Designing a nanobody against an Sm domain-containing protein from Candida tenuis

The target, the Sm domain-containing protein: MAEVATNPSVDVTGKQEEVTISTVLPLEIIDKSIGKVVTVLLTTDKEFTGKLVGFDDFVNVVLEDVTETDSEGNTDGPVKIMLLNGGQIAMISSTED

The starting nanobody, numbered sequentially rather than by an antibody scheme: QVQLVESGGGLVQPGGSLRLSCAASGFTFIDYIMNWYRQVPGQGLEWVTSILATGLGFYADSVKGRFTVSRDNPKSTVSLQMNSLKPEDTGVYYCMAQLETSISDKHWGQGTQVTVSS

Folding the sequences together gives this model.
């Protein structure tokens, strides 16, 4: 029933203890995007668009068929596989049409 | 200087095996995703496999279960074990290093020929 709702992923903070309810909603939202095209904005203002293949508890993400867009709108790629470090990610958004 | 040198190609009968190797130098190997592509006669470049610095590998459907990619980070090498080879695996196999943080930083080897003769 609700057992899957208490995903153990994260986190974070200097919490008090409980984190318990800190079932990590962001990870559940990201999990629902597996198989969909997303755009990942890095803290360097580069964007990467590709199909979300998977991610880990630290929000390192693997994308497939990836195009890079720089801050001036220039694009490069595609490349087949990219790993993006969660520490560098500023935002992940769906590009669902 | 950045170099990628492939080796291990050759002529093999269908059902046989080959092990390709790619020796890398001139860059920080663990910052790069390593890739194998192949140029099949009459077709463009085809992605075969990728391997992350962590050792996690990804494979094209056409080679899953037959090919295994691995990397030895201390020695800056990536290997491709190819089993149960088929005539359609014939082609020039290229090693490609791709920086994790920028698609524009890619380096290609010269390629090694694999021929599966029926």
């Amino acid at each position: 029933m609700a057992e899957v709702a208490t995903n153990p992923s994260v986190d974070v903070t200097g919490k008090q203890e409980e984190v318990t309810i800190s079932t990590v909603l962001p990870l559940e939202i990201i999990d629902k995007s597996i198989g969909k095209v997303v755009t990942v904005l890095l803290t360097t203002d580069k964007e990467f668009t590709g199909k979300l293949v998977g991610f880990d508890d630290f929000v390192n993400v693997v994308l497939e068929d990836v195009t890079e867009t720089d801050s001036e709108g220039n694009t490069d790629g595609p490349v087949k596989i990219m790993l993006l470090n969660g520490g560098q990610i500023a935002m992940i958004s769906s590009t669902e049409d | 200087q950045v170099q990628l040198v492939e080796s291990g190609g050759g002529l093999v009968q269908p059902g046989g095996s080959l092990r390709l190797s790619c020796a890398a130098s001139g860059f920080t190997f663990i910052d790069y995703i390593m890739n194998w592509y192949r140029q099949v006669p009459g077709q463009g470049l085809e992605w075969v496999t990728s391997i992350l610095a962590t050792g996690l590998g990804f494979y094209a459907d056409s080679v899953k279960g037959r090919f295994t990619v691995s990397r030895d980070n201390p020695k800056s090498t990536v290997s491709l074990q190819m089993n149960s080879l088929k005539p359609e695996d014939t082609g020039v196999y290229y090693c490609m290093a791709q920086l994790e943080t920028s698609i524009s930083d890619k380096h290609w080897g010269q390629g090694t020929q694999v021929t599966v003769s029926s």

Every structure and every verdict on binding here comes from computation, not experiment.

Variant 1. Problem: What does Lys106Arg do in the binder's CDR3? Solution: Predicted binding is improved, and the replacement is kept. Lysine only grazes the target's Asp76 and Val79, whereas arginine forms a salt bridge with Asp76. Both are positive, so arginine's longer reach and broad guanidinium group probably make the difference.

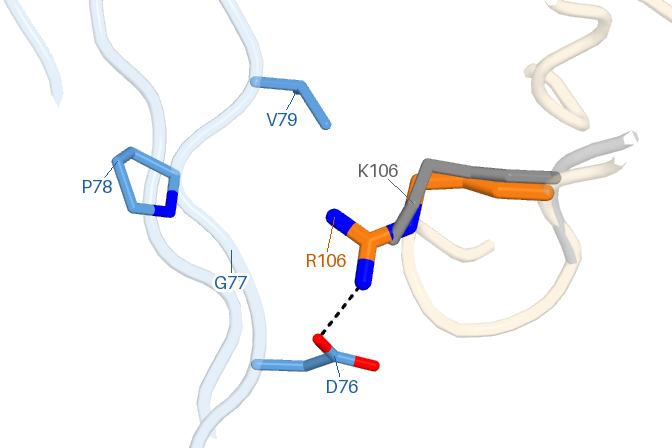
Lys106Arg near Asp76 and Val79, with the old side chain gray, the new one orange and target residues blue. The close-ups each come from a single predicted structure, whose polar contacts are dashed; only those that persist from model to model count as bonds in the text.

Variant 2. Problem: How do Leu52Ile in CDR2 and Ser102Gln in CDR3 fare together? Solution: The pair is inferior by the score. Residue 52 still rests on the target's Leu83, and residue 102 still hydrogen-bonds to its Lys46, so the contacts leave the decline unexplained.

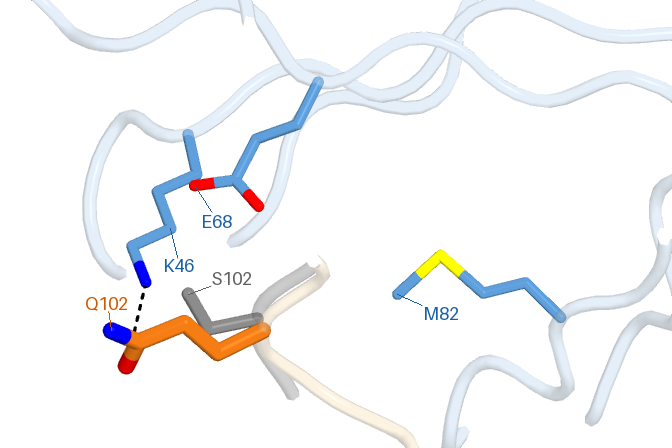
Ser102Gln with the target's Lys46, Glu68 and Met82.

Variant 3. Problem: What follows from Ile103Lys and Ser104Thr in CDR3? Solution: They are predicted to be severely damaging, and no reliable complex emerges. Ile103 lies against a patch that includes the target's Phe48, Val66, Val79 and Met82. A charge probably suits this greasy surface poorly, though Thr104 may share the blame.

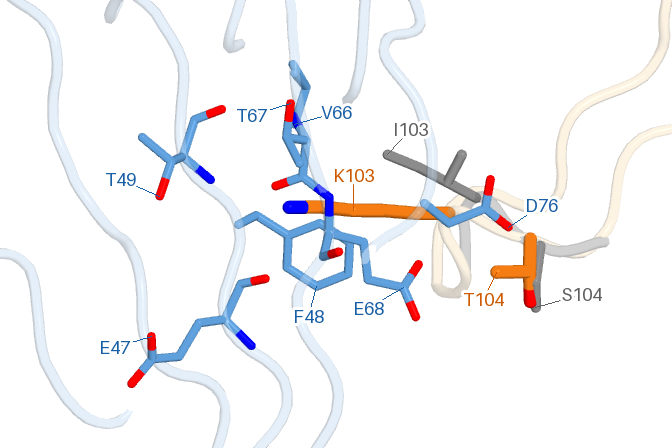
Ile103Lys and Ser104Thr, overlaid on the earlier pose near the target's Phe48, Val66 and Glu68.

Variant 4. Problem: How does CDR2 take Leu52Val with Phe58Leu? Solution: Predicted affinity is lower. Val52 still meets the target's Leu83, but Leu58 reaches only Val62, where phenylalanine also covers Ile81. The smaller side chains plausibly cover less of these hydrophobic strand residues, although the binder's Arg106 gains contact with the target's Val79.

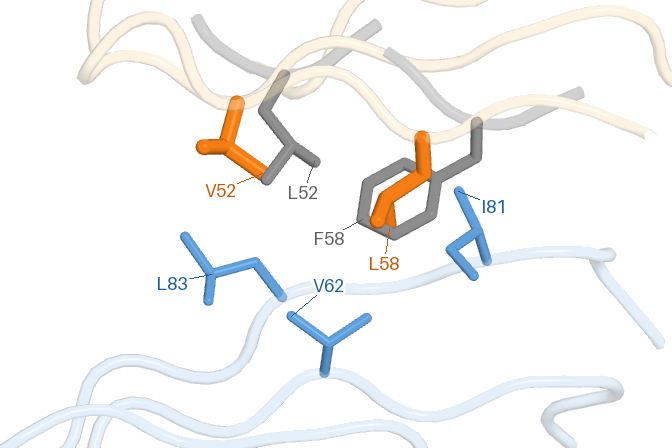
Phe58Leu and Leu52Val with the target's Val62, Ile81 and Leu83.

Variant 5. Problem: What comes of Ser50Phe in CDR2 with Arg106Glu in CDR3? Solution: Predicted binding is sharply reduced, and the binder's placement becomes uncertain. Glutamate would repel the target's Asp76 where arginine pairs with it, and phenylalanine may not fit where the small serine meets the target's Ile81. Either could be responsible.

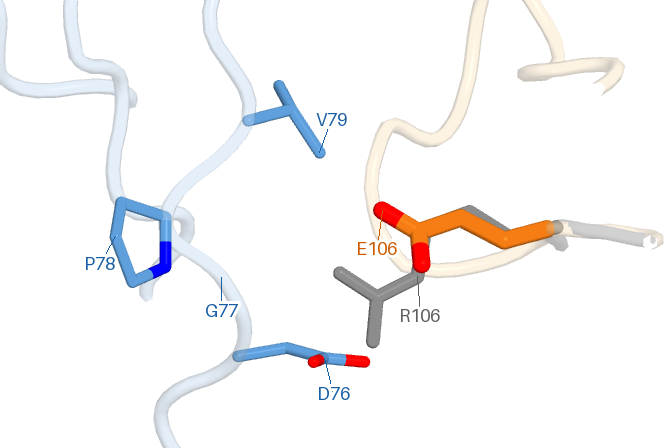
Arg106Glu, overlaid on the earlier pose near the target's Asp76 and Val79.

Variant 6. Problem: What does Ile103Pro do alone in CDR3? Solution: It is far inferior by the score, with no trustworthy pose. Besides its hydrophobic packing, Ile103 makes a backbone hydrogen bond to the target's Glu68. Proline lacks a backbone NH and constrains the loop, so it may disrupt both.

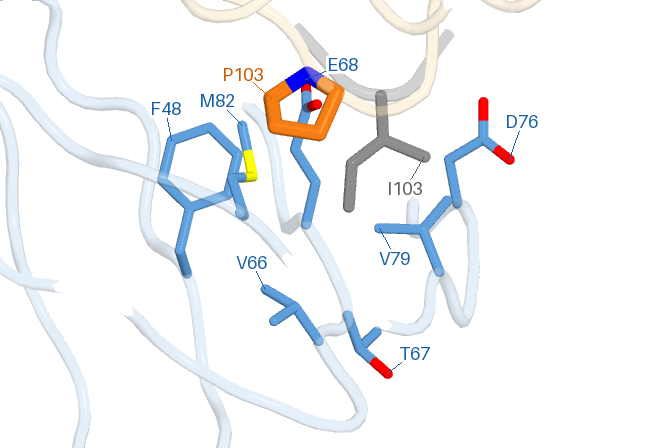
Ile103Pro, overlaid on the earlier pose near the target's Phe48, Glu68 and Met82.

Variant 7. Problem: How do Thr101Asn and Ile103Val fare in CDR3? Solution: Predicted affinity is higher, and both carry forward. Where threonine merely brushes the target, Asn101 pairs backbone to backbone with Leu83, hydrogen-bonds to Asn85, including its backbone, and contacts Leu84 and Gln88. Val103 keeps much of isoleucine's packing and the bond to the target's Glu68, which the binder's Ser104 now also bonds. The binder loses Leu52's packing and Ser102's hydrogen bond. Asparagine's network is a likely benefit, but neither replacement is tested alone.

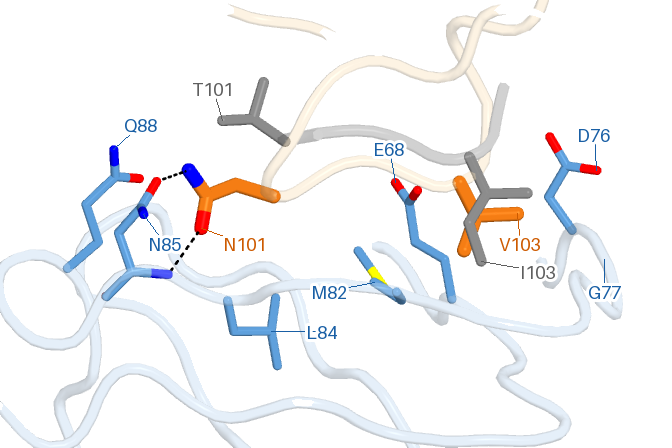
Ile103Val and Thr101Asn with the target's Glu68, Met82, Asn85 and Gln88.

Variant 8. Problem: What is the effect of Ser104Lys in CDR3? Solution: It is predicted to be highly damaging, leaving no dependable complex. Ser104 bonds through its backbone to the target's Glu68. A positive charge might seem welcome there, but the long side chain may unsettle the loop's shape.

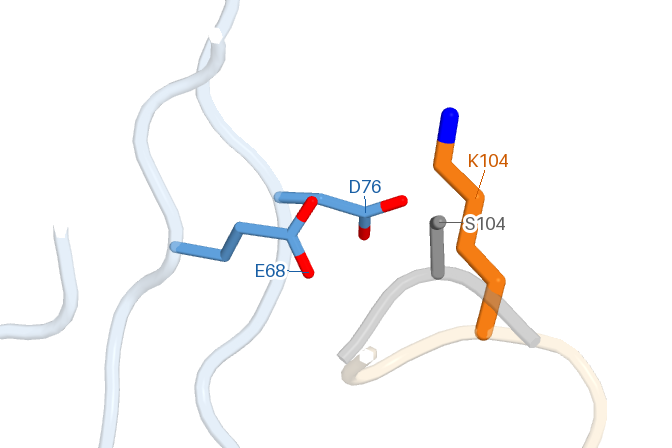
Ser104Lys with the target's Glu68 and Asp76.

Variant 9. Problem: What about Phe58Tyr in CDR2 with Gln98Asn in CDR3? Solution: This variant is superior by the score and becomes the best design so far. Tyr58 retains the target's Val62 and Ile81 and adds Val53, while the shorter Asn98 keeps the hydrogen bond to Ile81's backbone but leaves Val79. A few contacts lapse elsewhere, including the binder's Ser104 bond. Tyrosine's wider coverage may help, though its share is unknown.

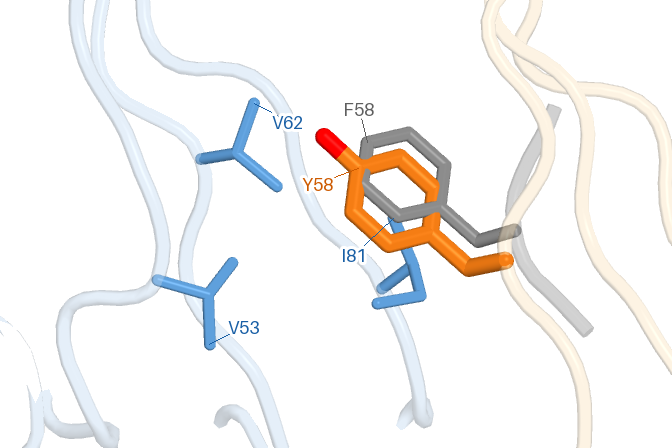
Phe58Tyr with the target's Val53, Val62 and Ile81.

Variant 10. Problem: What happens with Ile33Leu in CDR1 and Ser104Ile in CDR3? Solution: Predicted affinity is much lower, and no convincing pose is found. Ile33 lies across the target's Ile81, Met82 and Leu83, a fit that leucine's different branching might spoil. Isoleucine at 104 also puts hydrophobic bulk beside the target's acidic Glu68 and Asp76.

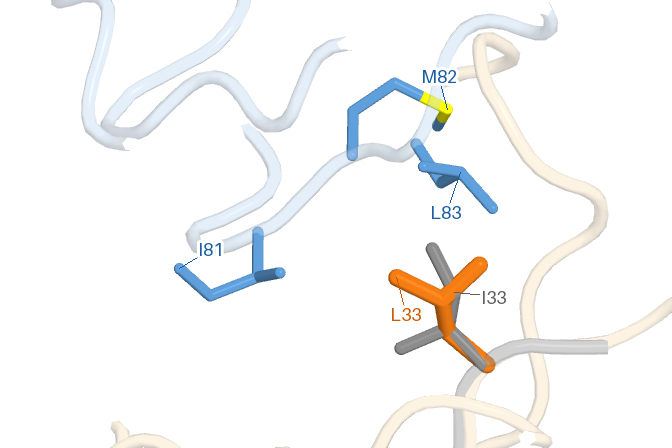
Ile33Leu, overlaid on the earlier pose near the target's Ile81, Met82 and Leu83.

Variant 11. Problem: How does CDR3 respond to Val103Arg? Solution: Predicted binding is reduced. Arginine hydrogen-bonds to the target's backbone at Val66, Thr75 and Gly77, but gives up valine's contact with Phe48 and its bond to Glu68. The binder's Arg106 also loses its salt bridge. New framework contacts from Tyr37 and Trp47 apparently fail to compensate.

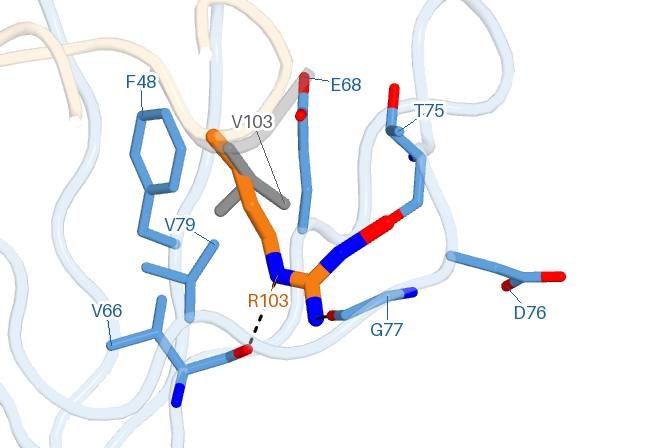
Val103Arg with the target's Phe48, Val66, Glu68, Thr75 and Gly77.

Variant 12. Problem: What does Glu100Gly do in CDR3? Solution: The variant is far inferior by the score, and its docking is unreliable. Glu100 leans on the target's Leu83. Glycine has no side chain to offer and may also loosen the loop next to the binder's Asn101.

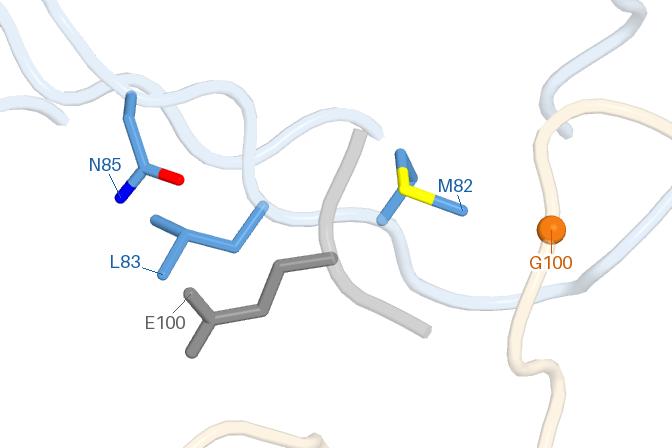
Glu100Gly, overlaid on the earlier pose near the target's Met82, Leu83 and Asn85.

Variant 13. Problem: How do Asn101Tyr and Ser102Tyr fare in CDR3? Solution: They are predicted to be very damaging, with no credible binding position. Ser102 has little contact to lose, but Asn101 bonds to the target's Leu83 and Asn85. Two adjacent rings may be too bulky to preserve that arrangement.

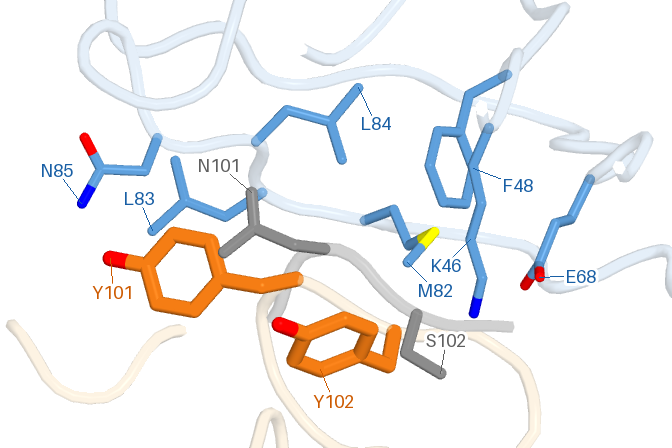
Asn101Tyr and Ser102Tyr with the target's Lys46, Phe48, Leu83 and Asn85.

Variant 14. Problem: What follows from Leu52Phe in CDR2 with Asn101Phe in CDR3? Solution: Predicted binding is greatly reduced. Phe52 packs more fully than leucine, against the target's Val62 and Ile81 through Leu83, while Phe101 reaches Leu42 and makes a backbone bond to Lys46. Yet the hydrogen bonds to the target's Leu83, Asn85 and Ile81 vanish, and the binder's Ile33 and Glu100 slip off Leu83. Added packing seems a poor substitute for these losses.

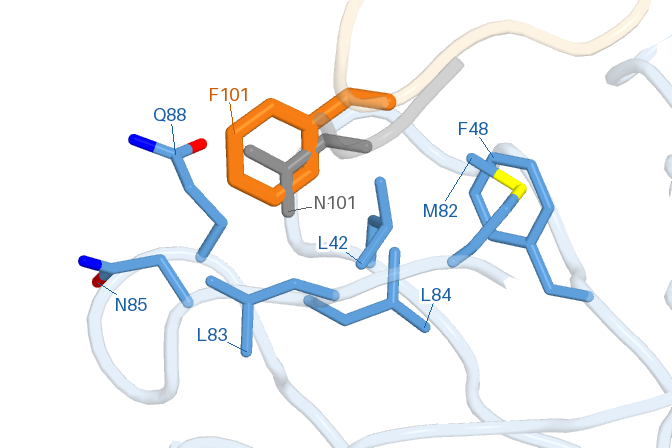
Asn101Phe with the target's Leu42, Leu83, Asn85 and Gln88.

Variant 15. Problem: What do Leu99Met and Arg106His do in CDR3? Solution: Predicted affinity is lower. Residue 99 only skims the target's Met82 either way. Histidine, shorter than arginine and mostly neutral, makes no lasting contact, so the lost salt bridge to the target's Asp76 is the likelier cause.

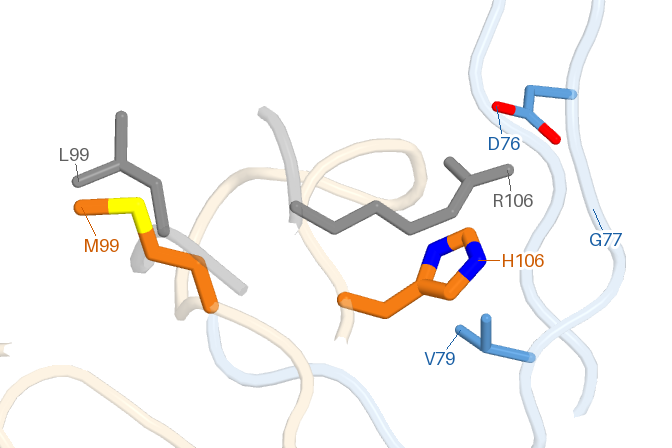
Arg106His and Leu99Met with the target's Asp76, Gly77 and Val79.

Variant 16. Problem: How does Ser104Lys fare now that the binder carries Tyr58 and Asn98? Solution: It is inferior by the score, though less drastically than before. Lysine lies against the target's Glu68 and Asp76, which serine scarcely touches, but forms no salt bridge. Other CDR3 residues gain contacts while the binder's Ile33 loses the target's Met82, so the contacts give no clear explanation.

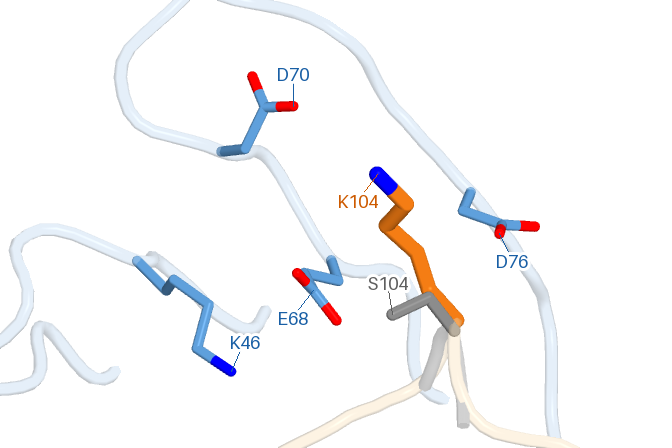
Ser104Lys with the target's Lys46, Glu68, Asp70 and Asp76.

Variant 17. Problem: What does Ile33Val do alone in CDR1? Solution: The replacement is predicted to be damaging. One carbon smaller, valine loses the target's Met82 and only brushes Ile81 and Leu83. Despite small packing gains in CDR3, isoleucine's full reach appears to matter.

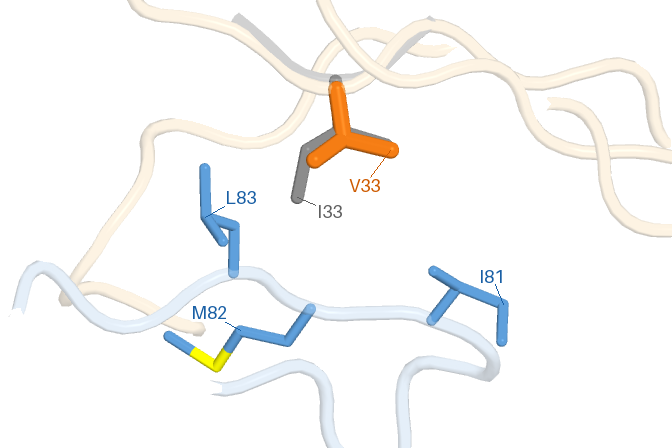
Ile33Val with the target's Ile81, Met82 and Leu83.

Variant 18. Problem: What about Ile33Trp in CDR1 with Ser50Leu in CDR2? Solution: Predicted affinity is far lower, and the model cannot place the binder with confidence. Both original residues already touch the target's Ile81, so enlarging them together probably overcrowds that strand.

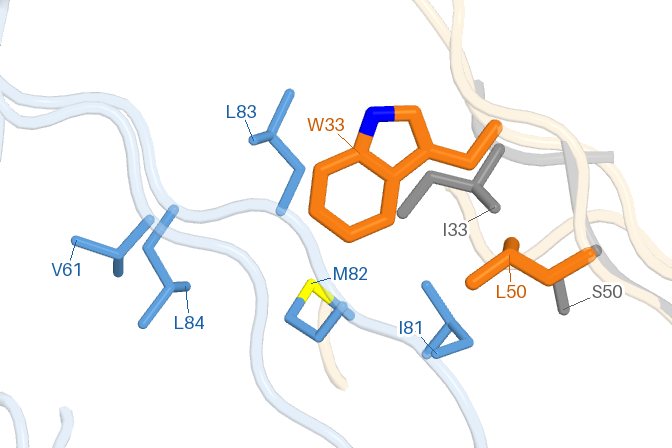
Ile33Trp and Ser50Leu, overlaid on the earlier pose near the target's Ile81, Met82 and Leu83.

Variant 19. Problem: What does Asn98Val do in CDR3? Solution: It is predicted to be advantageous and is kept. Valine trades the hydrogen bond to the target's Ile81 backbone for packing against Met82. The binder's Val103 also regains the target's Val66, and Ser104 its backbone bond to Glu68. A compact nonpolar residue here may seat the loop better.

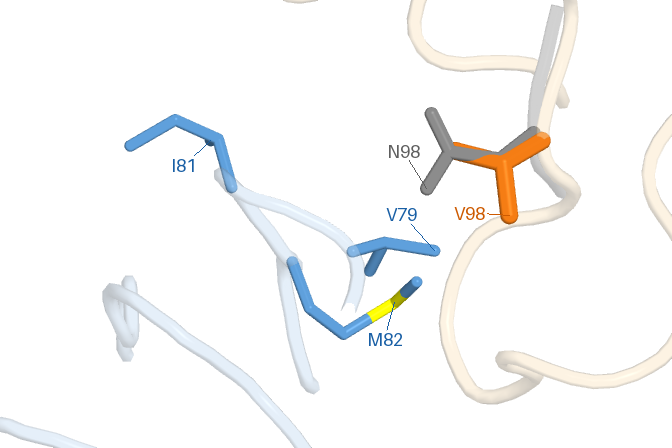
Asn98Val with the target's Val79, Ile81 and Met82.

Variant 19 is the best design overall, far superior to the start by the score and with a confidently predicted interface. It carries Phe58Tyr, Gln98Val, Thr101Asn, Ile103Val and Lys106Arg.

Its sequence: QVQLVESGGGLVQPGGSLRLSCAASGFTFIDYIMNWYRQVPGQGLEWVTSILATGLGYYADSVKGRFTVSRDNPKSTVSLQMNSLKPEDTGVYYCMAVLENSVSDRHWGQGTQVTVSS

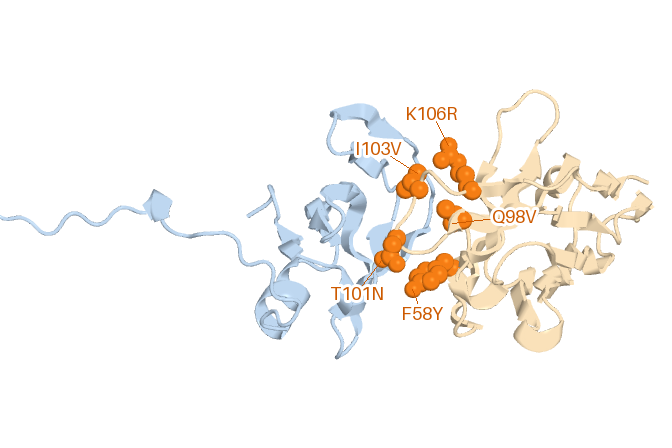
The final complex, with the target pale blue, the binder pale orange and side chains that differ from the start as orange spheres.

What does this target want from a binder? The predictions favor close-fitting cover of its strand from Lys80 to Leu83. The binder supplies this with Ile33, Val98, Glu100 and framework Trp47, a small Ser50, and an aromatic residue at 58 that also meets the target's Val62. In CDR3, they favor asparagine at 101 for hydrogen bonds to the target's Leu83 and Asn85, and valine or isoleucine at 103 to pack against its Phe48, Val66 and Val79 while the backbone bonds to Glu68. A small serine is preferred at 104, and arginine at 106 to pair with the target's Asp76.

The predictions disfavor valine at binder position 33, glycine at 100, proline or a positive charge at 103, and lysine at 104. Judging only from paired replacements, they also disfavor extra bulk at 33 and 50, rings at 101, and giving up the positive charge at 106.